The target is a flavodoxin domain-containing protein from Actinomycetes.

Target sequence: MPQQVLESGLPPLWWVGCHGGAGVTTLATMTNLGAEMGAAWPQVPPDWRIQPVVLVARGSASGLRAATGAAEQWRARAVANVRVLGLVVVAASPKRPPKVVTERLQLLGGWLPTILRVGWVDALLAADNPLDVGVPPDVEAVRHRFQKILNDEVGAP

Starting minibinder: SEEELEELKRLYEDKKRKKAEEFKRFIEEEGSKMSSGQLRAAKLTYKGYFKHLERVYQQAEAAIAAQ

Predicted starting complex, target first:
Amino acid sequence: MPQQVLESGLPPLWWVGCHGGAGVTTLATMTNLGAEMGAAWPQVPPDWRIQPVVLVARGSASGLRAATGAAEQWRARAVANVRVLGLVVVAASPKRPPKVVTERLQLLGGWLPTILRVGWVDALLAADNPLDVGVPPDVEAVRHRFQKILNDEVGAP
Amino acid sequence: SEEELEELKRLYEDKKRKKAEEFKRFIEEEGSKMSSGQLRAAKLTYKGYFKHLERVYQQAEAAIAAQ
Repeated sequence: MPQQVLESGLPPLWWVGCHGGAGVTTLATMTNLGAEMGAAWPQVPPDWRIQPVVLVARGSASGLRAATGAAEQWRARAVANVRVLGLVVVAASPKRPPKVVTERLQLLGGWLPTILRVGWVDALLAADNPLDVGVPPDVEAVRHRFQKILNDEVGAP
Repeated sequence: SEEELEELKRLYEDKKRKKAEEFKRFIEEEGSKMSSGQLRAAKLTYKGYFKHLERVYQQAEAAIAAQ
């Protein structure tokens, strides 16, 4: 069983930050799902299959502006050989987001297949896990959702 | 078991070696056609692959050791 994990080929997905400090290392580590790119799109070799990508951004005005830019690049076919599965928005503040942030998320929902949120408490736990008490609920929900999306794609070419 | 750990290490090292040769070939064949930004992204992509592979290996190693 554990040895069979190494027999798989490419990472099942890539975490791509829409900006620096978005949380890709933490998400890759805690979900145990996929590889991280930091704040850059992967340069996918032509002999690899199309690579699934999950975008990550902070839930701030600047973070969502960066997410919009990344979504526009992908929608305009400016990024080769990737398929964006969705966006994870990591809370930037303990306060409820302003209406303008919420409205931008609705617009992004029209461009991206899936948007998930990691709340402020779970974002703090994910960034600092000193007690090793397990994966925060919002992060586990992110893992489960994208694992399900990937599993549903197993029958696709 | 000790046999499982030895086999896991062999699989890991073999996969690393094959992917490193793939990276070298990719750079040799396509590198002159890439911008400096594309070349840096290619290096980061393979770095991400190797970091992911190492994490998968370490977790499998720990799971065997916990048996």

All structures and binding changes described here are computed predictions, and none was measured in the lab.

What happens when the starting binder takes the swap H52→R in its second helix?

Result: A large predicted loss. H52 lies against target P11, G34 and A35 and hydrogen-bonds to the G34 backbone, whereas the arginine mutant cannot be placed reliably on the target. These loops may suit a flat ring better than a flexible, charged chain. The starting binder remains the template, the design on which the next mutant is built.

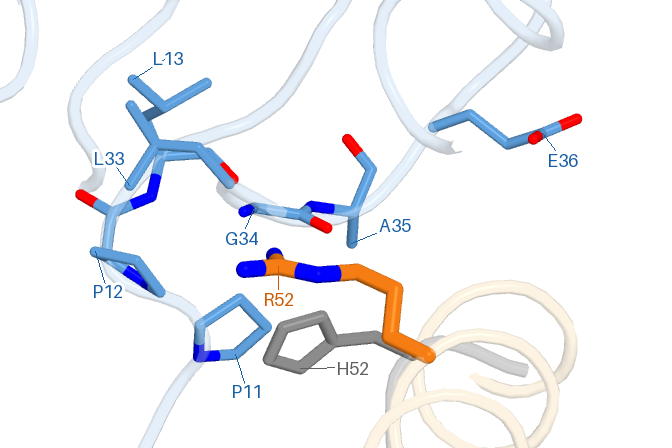
H52→R overlaid on the earlier pose, with the old side chain gray, the new one orange and target residues, including P11, G34 and A35, blue. Here and below, any dashes link polar atoms that lie close in one sampled model; only those that persist from model to model count as bonds in the text.

How does I64→M, near the binder's C-terminus, compare?

Result: The prediction is essentially unchanged. Either hydrophobic side chain rests on target P2, so methionine appears to do the same job. The template keeps I64.

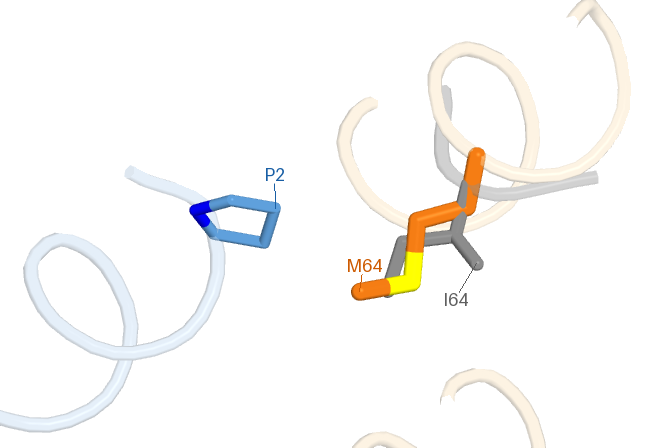
I64→M beside target P2.

What does Y46→F, which removes a hydroxyl from the binder's second helix, do?

Result: The predicted effect is neutral. Y46 touches target P45 and W48, while F46 has no lasting contact here, suggesting that this packing contributes little. Y46 stays.

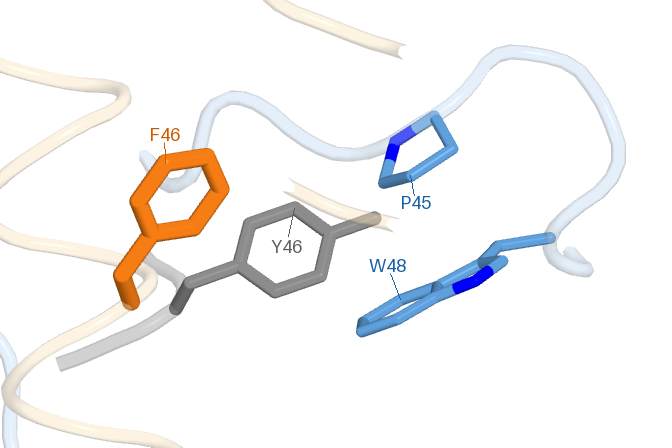
Y46→F with target P45 and W48.

Where does G48→Q, in the middle of the binder's second helix, rank?

Result: It comes out ahead in the prediction. Glycine only grazes target W14, A35 and E36, whereas glutamine settles against E36, and binder T45 gains packing with target M37 and Q43. The added side chain probably fills space that glycine leaves empty. This mutant becomes the template.

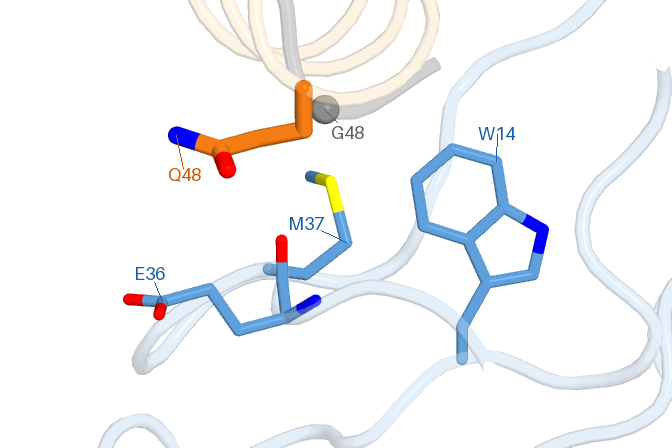
G48→Q among target W14, E36 and M37.

One turn earlier in the binder, what is the effect of L44→I?

Result: The score hardly moves. Both isomers lean on target M37, which seems indifferent to where the side chain branches. L44 is retained.

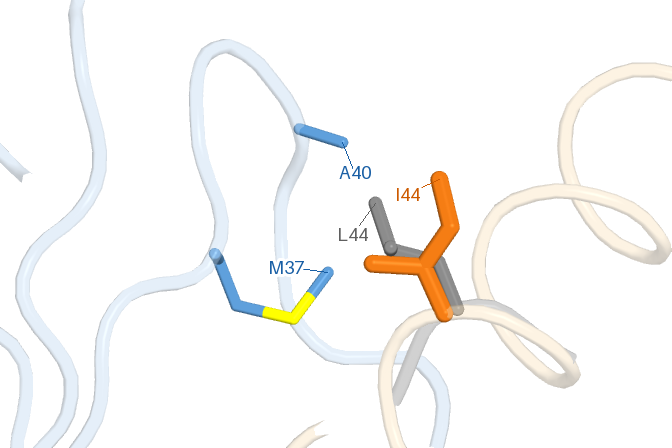
L44→I near target M37 and A40.

How does the binder respond to Q38→H, early in its second helix?

Result: Mutant and template are about level in the prediction. Histidine meets target Q43 as glutamine does, so the ring brings no new partner. The swap is set aside.

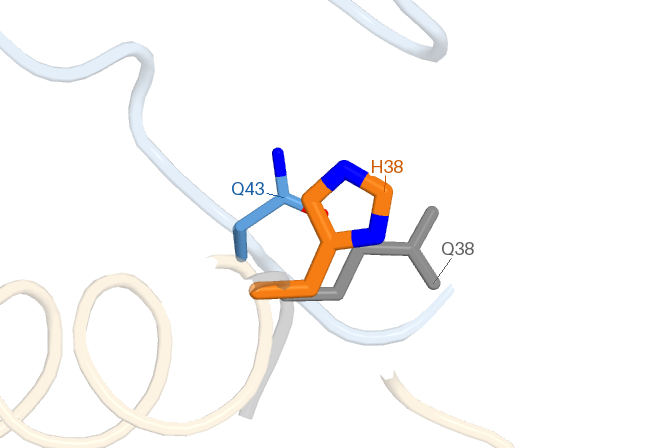
Q38→H next to target Q43.

What follows from making binder position 44 polar with L44→Q?

Result: There is no clear predicted gain or loss. Glutamine still reaches target M37, although binder T45 loses touch with that residue. Glutamine's methylene groups may be enough to stand in for leucine. The template is unchanged.

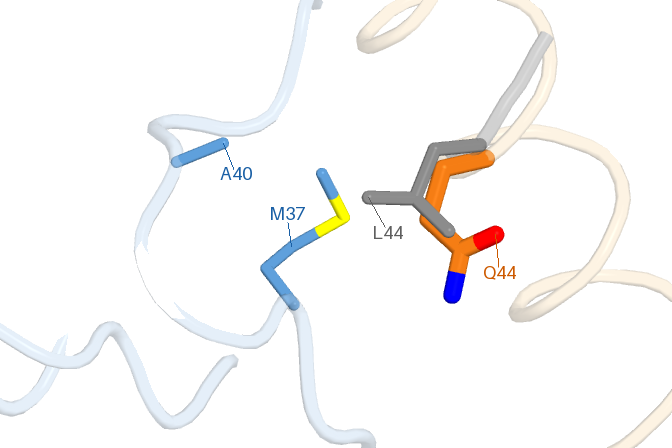
L44→Q alongside target M37 and A40.

And if binder position 38 is shortened by Q38→T?

Result: The predicted effect is negligible. Threonine also touches target Q43, so this position appears to accept polar side chains of quite different shapes. Q38 stays.

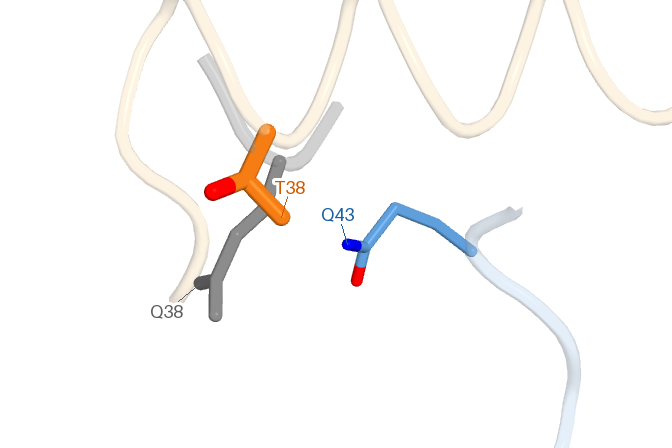
Q38→T facing target Q43.

What does K19→I, which removes a charge from the binder's first helix, do?

Result: It is predicted to stabilize the complex. K19 only brushes target W48, and I19 has no persistent target contact, so direct contacts do not explain the gain. Elsewhere, binder E22, E30 and Y49 pick up packing with target W48, P46 and P11 respectively, perhaps because the helices sit a little differently. I19 joins Q48 in the template.

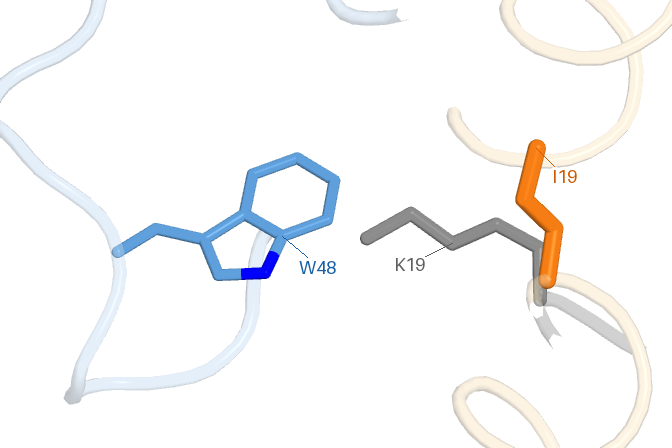
K19→I and target W48.

How does the double mutant E7→I/Y46→F, with a swap in each binder helix, fare?

Result: It roughly ties with the template by the score. I7 reaches target Q3, where E7 has no stable contact in this template. F46 this time keeps tyrosine's contacts with target P45 and W48, while binder E22 loses its hydrogen bond to W48. Neither swap is kept.

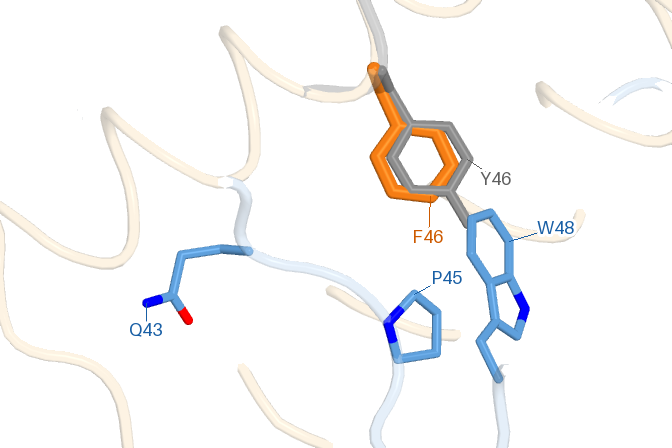
Y46→F with target Q43, P45 and W48.

What comes of trading two charged binder residues for hydrophobic ones in E4→I/R55→F?

Result: The mutant comes out behind in the prediction. R55 hydrogen-bonds to target N32 and to the backbone of A28 and T29. F55 merely rests on N32, and binder Q59 loses its own bond to that residue. Position 4 is scarcely engaged either way, with I4 just skimming target P2. The lost hydrogen bonds are a plausible cause, though the swaps are not tested separately. Both are dropped.

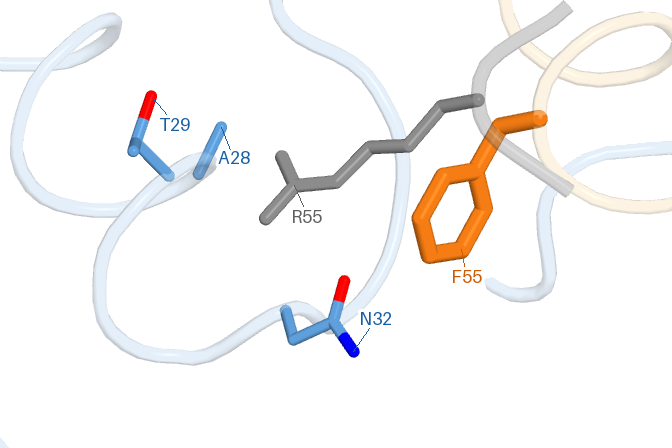
R55→F near target A28, T29 and N32.

How does F26→L, in the binder's first helix, compare with the template?

Result: It is inferior by the score. F26 spans target Q43, V44 and P45, while leucine reaches only P45, and binder Q38 also parts from Q43. Reduced coverage of this target loop may be the cost in this template, which keeps F26.

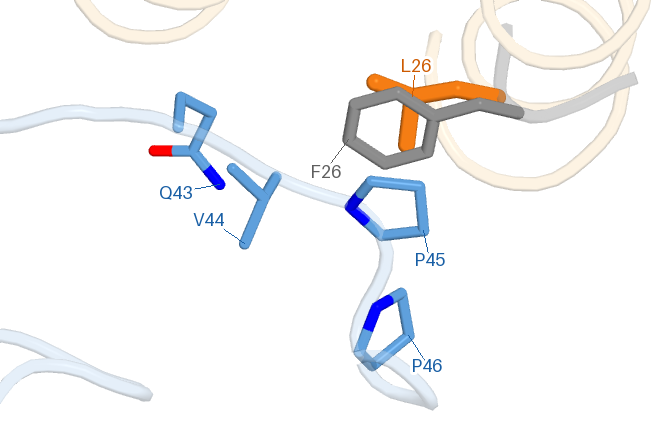
F26→L along target Q43, V44, P45 and P46.

What happens when Y46→A/H52→W removes one binder ring and enlarges another?

Result: The predicted effect is positive. H52 touches target P11 and A35 in the template, and W52 extends that to V5, G9, L10, P12 and G34. A46 gives up tyrosine's contacts with target P45 and W48, while binder I19 now meets W48. The broad indole plausibly suits a surface rich in proline and glycine, although neither swap is tested alone. Both enter the template.

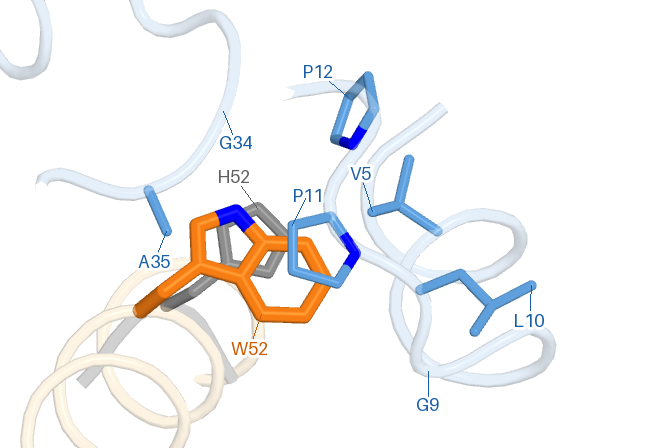
H52→W among target V5, G9, L10, P11, P12, G34 and A35.

What does adding a hydroxyl to the binder's second helix with A41→S do?

Result: The prediction stays about where it was. Serine keeps alanine's contact with target Q43 and adds a hydrogen bond to the backbone of target W41. That bond may only repay the cost of taking the hydroxyl out of water. A41 remains.

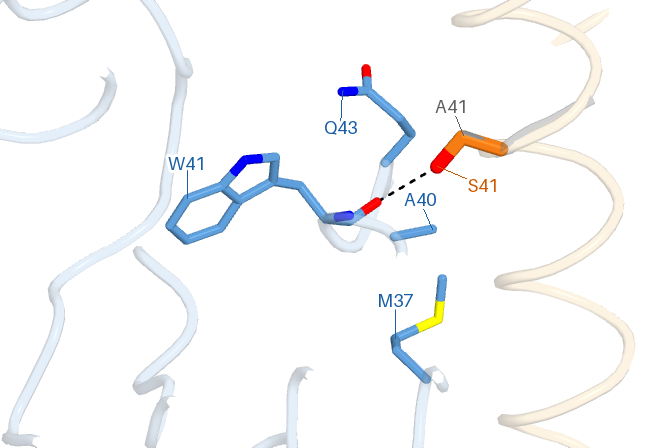
A41→S with target M37, A40, W41 and Q43.

How does the current template respond to F26→A?

Result: It shows no appreciable predicted change. F26 covers target Q43 through P46, while alanine touches only P45, and binder A42 gains contact with Q43. The contacts do not explain why alanine is tolerated when leucine was not, but the templates differ, so the ring's value may depend on its surroundings. F26 is retained.

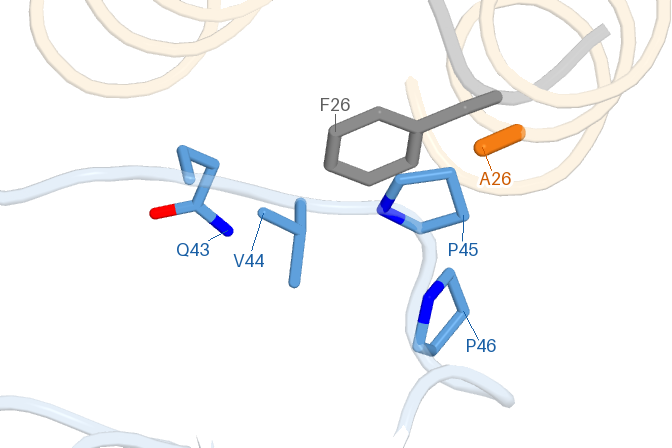
F26→A beside target Q43, V44, P45 and P46.

Where does E22→K/W52→Y, a charge reversal paired with a smaller ring, leave the binder?

Result: The pair is predicted to destabilize the complex. K22 lies against target W48 without the hydrogen bond that glutamate makes. Y52 holds target P11, P12, G34 and A35 but falls short of V5, G9 and L10. Either loss could be responsible, and the template keeps E22 and W52.

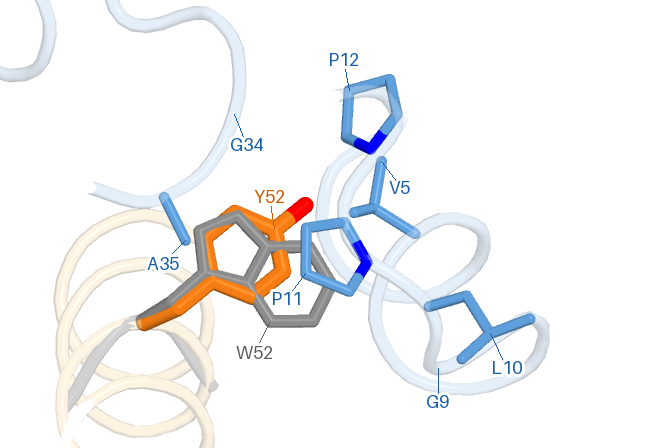
W52→Y amid target V5, G9, L10, P11, P12, G34 and A35.

What about F26→W/R55→K, which keeps the chemical class of both binder residues?

Result: The score is much the same. W26 covers the same target stretch as phenylalanine, Q43 through P46. K55 loses arginine's hydrogen bond to the target A28 backbone and only skirts A28, T29 and N32. Unless the swaps offset each other, that bond seems dispensable here. Neither is adopted.

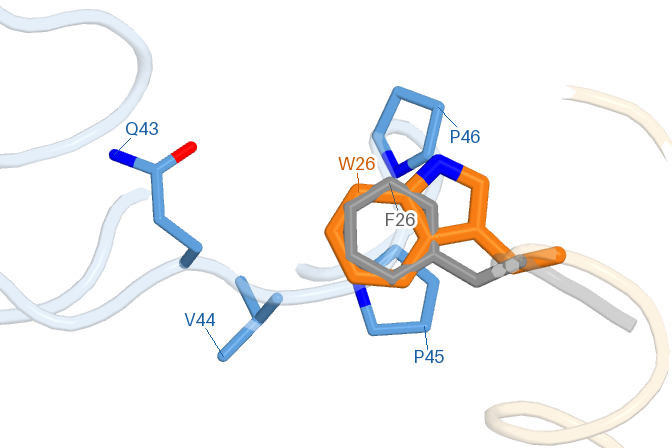
F26→W against target Q43, V44, P45 and P46.

What is the effect of adding bulk to the binder's second helix with A42→L/L53→F?

Result: The mutant draws about even in the prediction. L42 sits against target Q43, which alanine hardly reaches, and F53 takes over leucine's contact with target L6. Meanwhile binder K15 and F26 lose contact with target G9 and Q43 respectively, so the bulk may simply redistribute packing. The template stands.

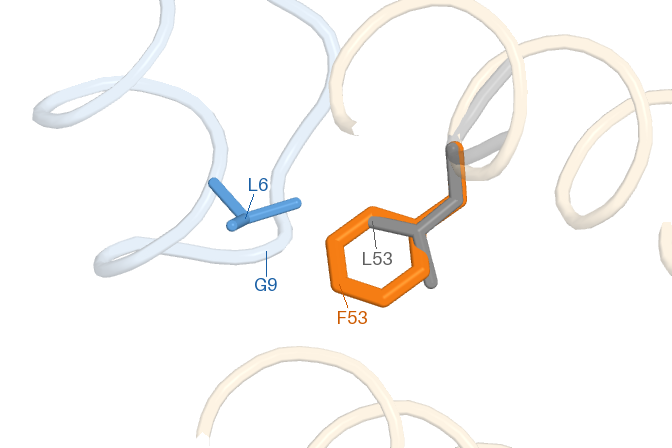
L53→F near target L6 and G9.

The best design overall carries K19→I/Y46→A/G48→Q/H52→W and comes out far ahead of the starting binder in the prediction, with a confidently modelled interface.

Final sequence: SEEELEELKRLYEDKKRKIAEEFKRFIEEEGSKMSSGQLRAAKLTAKQYFKWLERVYQQAEAAIAAQ

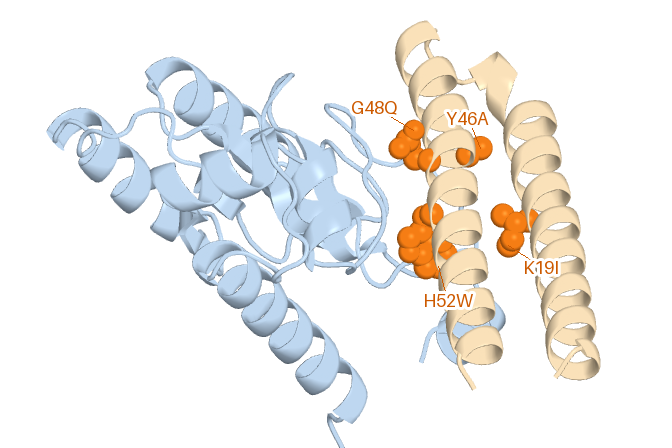
The final complex, with the target pale blue, the binder pale orange and the side chains from K19→I/Y46→A/G48→Q/H52→W as orange spheres.

Against this target, the predictions favor a broad aromatic ring at binder position 52, with tryptophan covering target V5, G9 to P12, G34 and A35, in a design that also has alanine at 46. They favor glutamine over glycine at 48, which in the final model lies against target E36 and M37 and hydrogen-bonds to the E36 backbone. At 19, beside target W48, they prefer isoleucine to lysine.

Around these positions, binder L8, L11, Y12, L53, V56 and Y57 form a hydrophobic cradle for target L6, and binder F23 and F26 cover the loop around target P45. Binder T45 and Y49 combine packing with hydrogen bonds to the target backbone, and binder K51 forms a salt bridge with target E36. Most of these residues are never varied, so their roles are inferred from the model.

The predictions disfavor arginine at binder position 52 most strongly. They also count against the pairs E22→K/W52→Y and E4→I/R55→F and, in the template where it was tried, leucine at 26. Binder positions 38, 41, 42, 44, 53 and 64 tolerate the swaps tried without a predicted gain.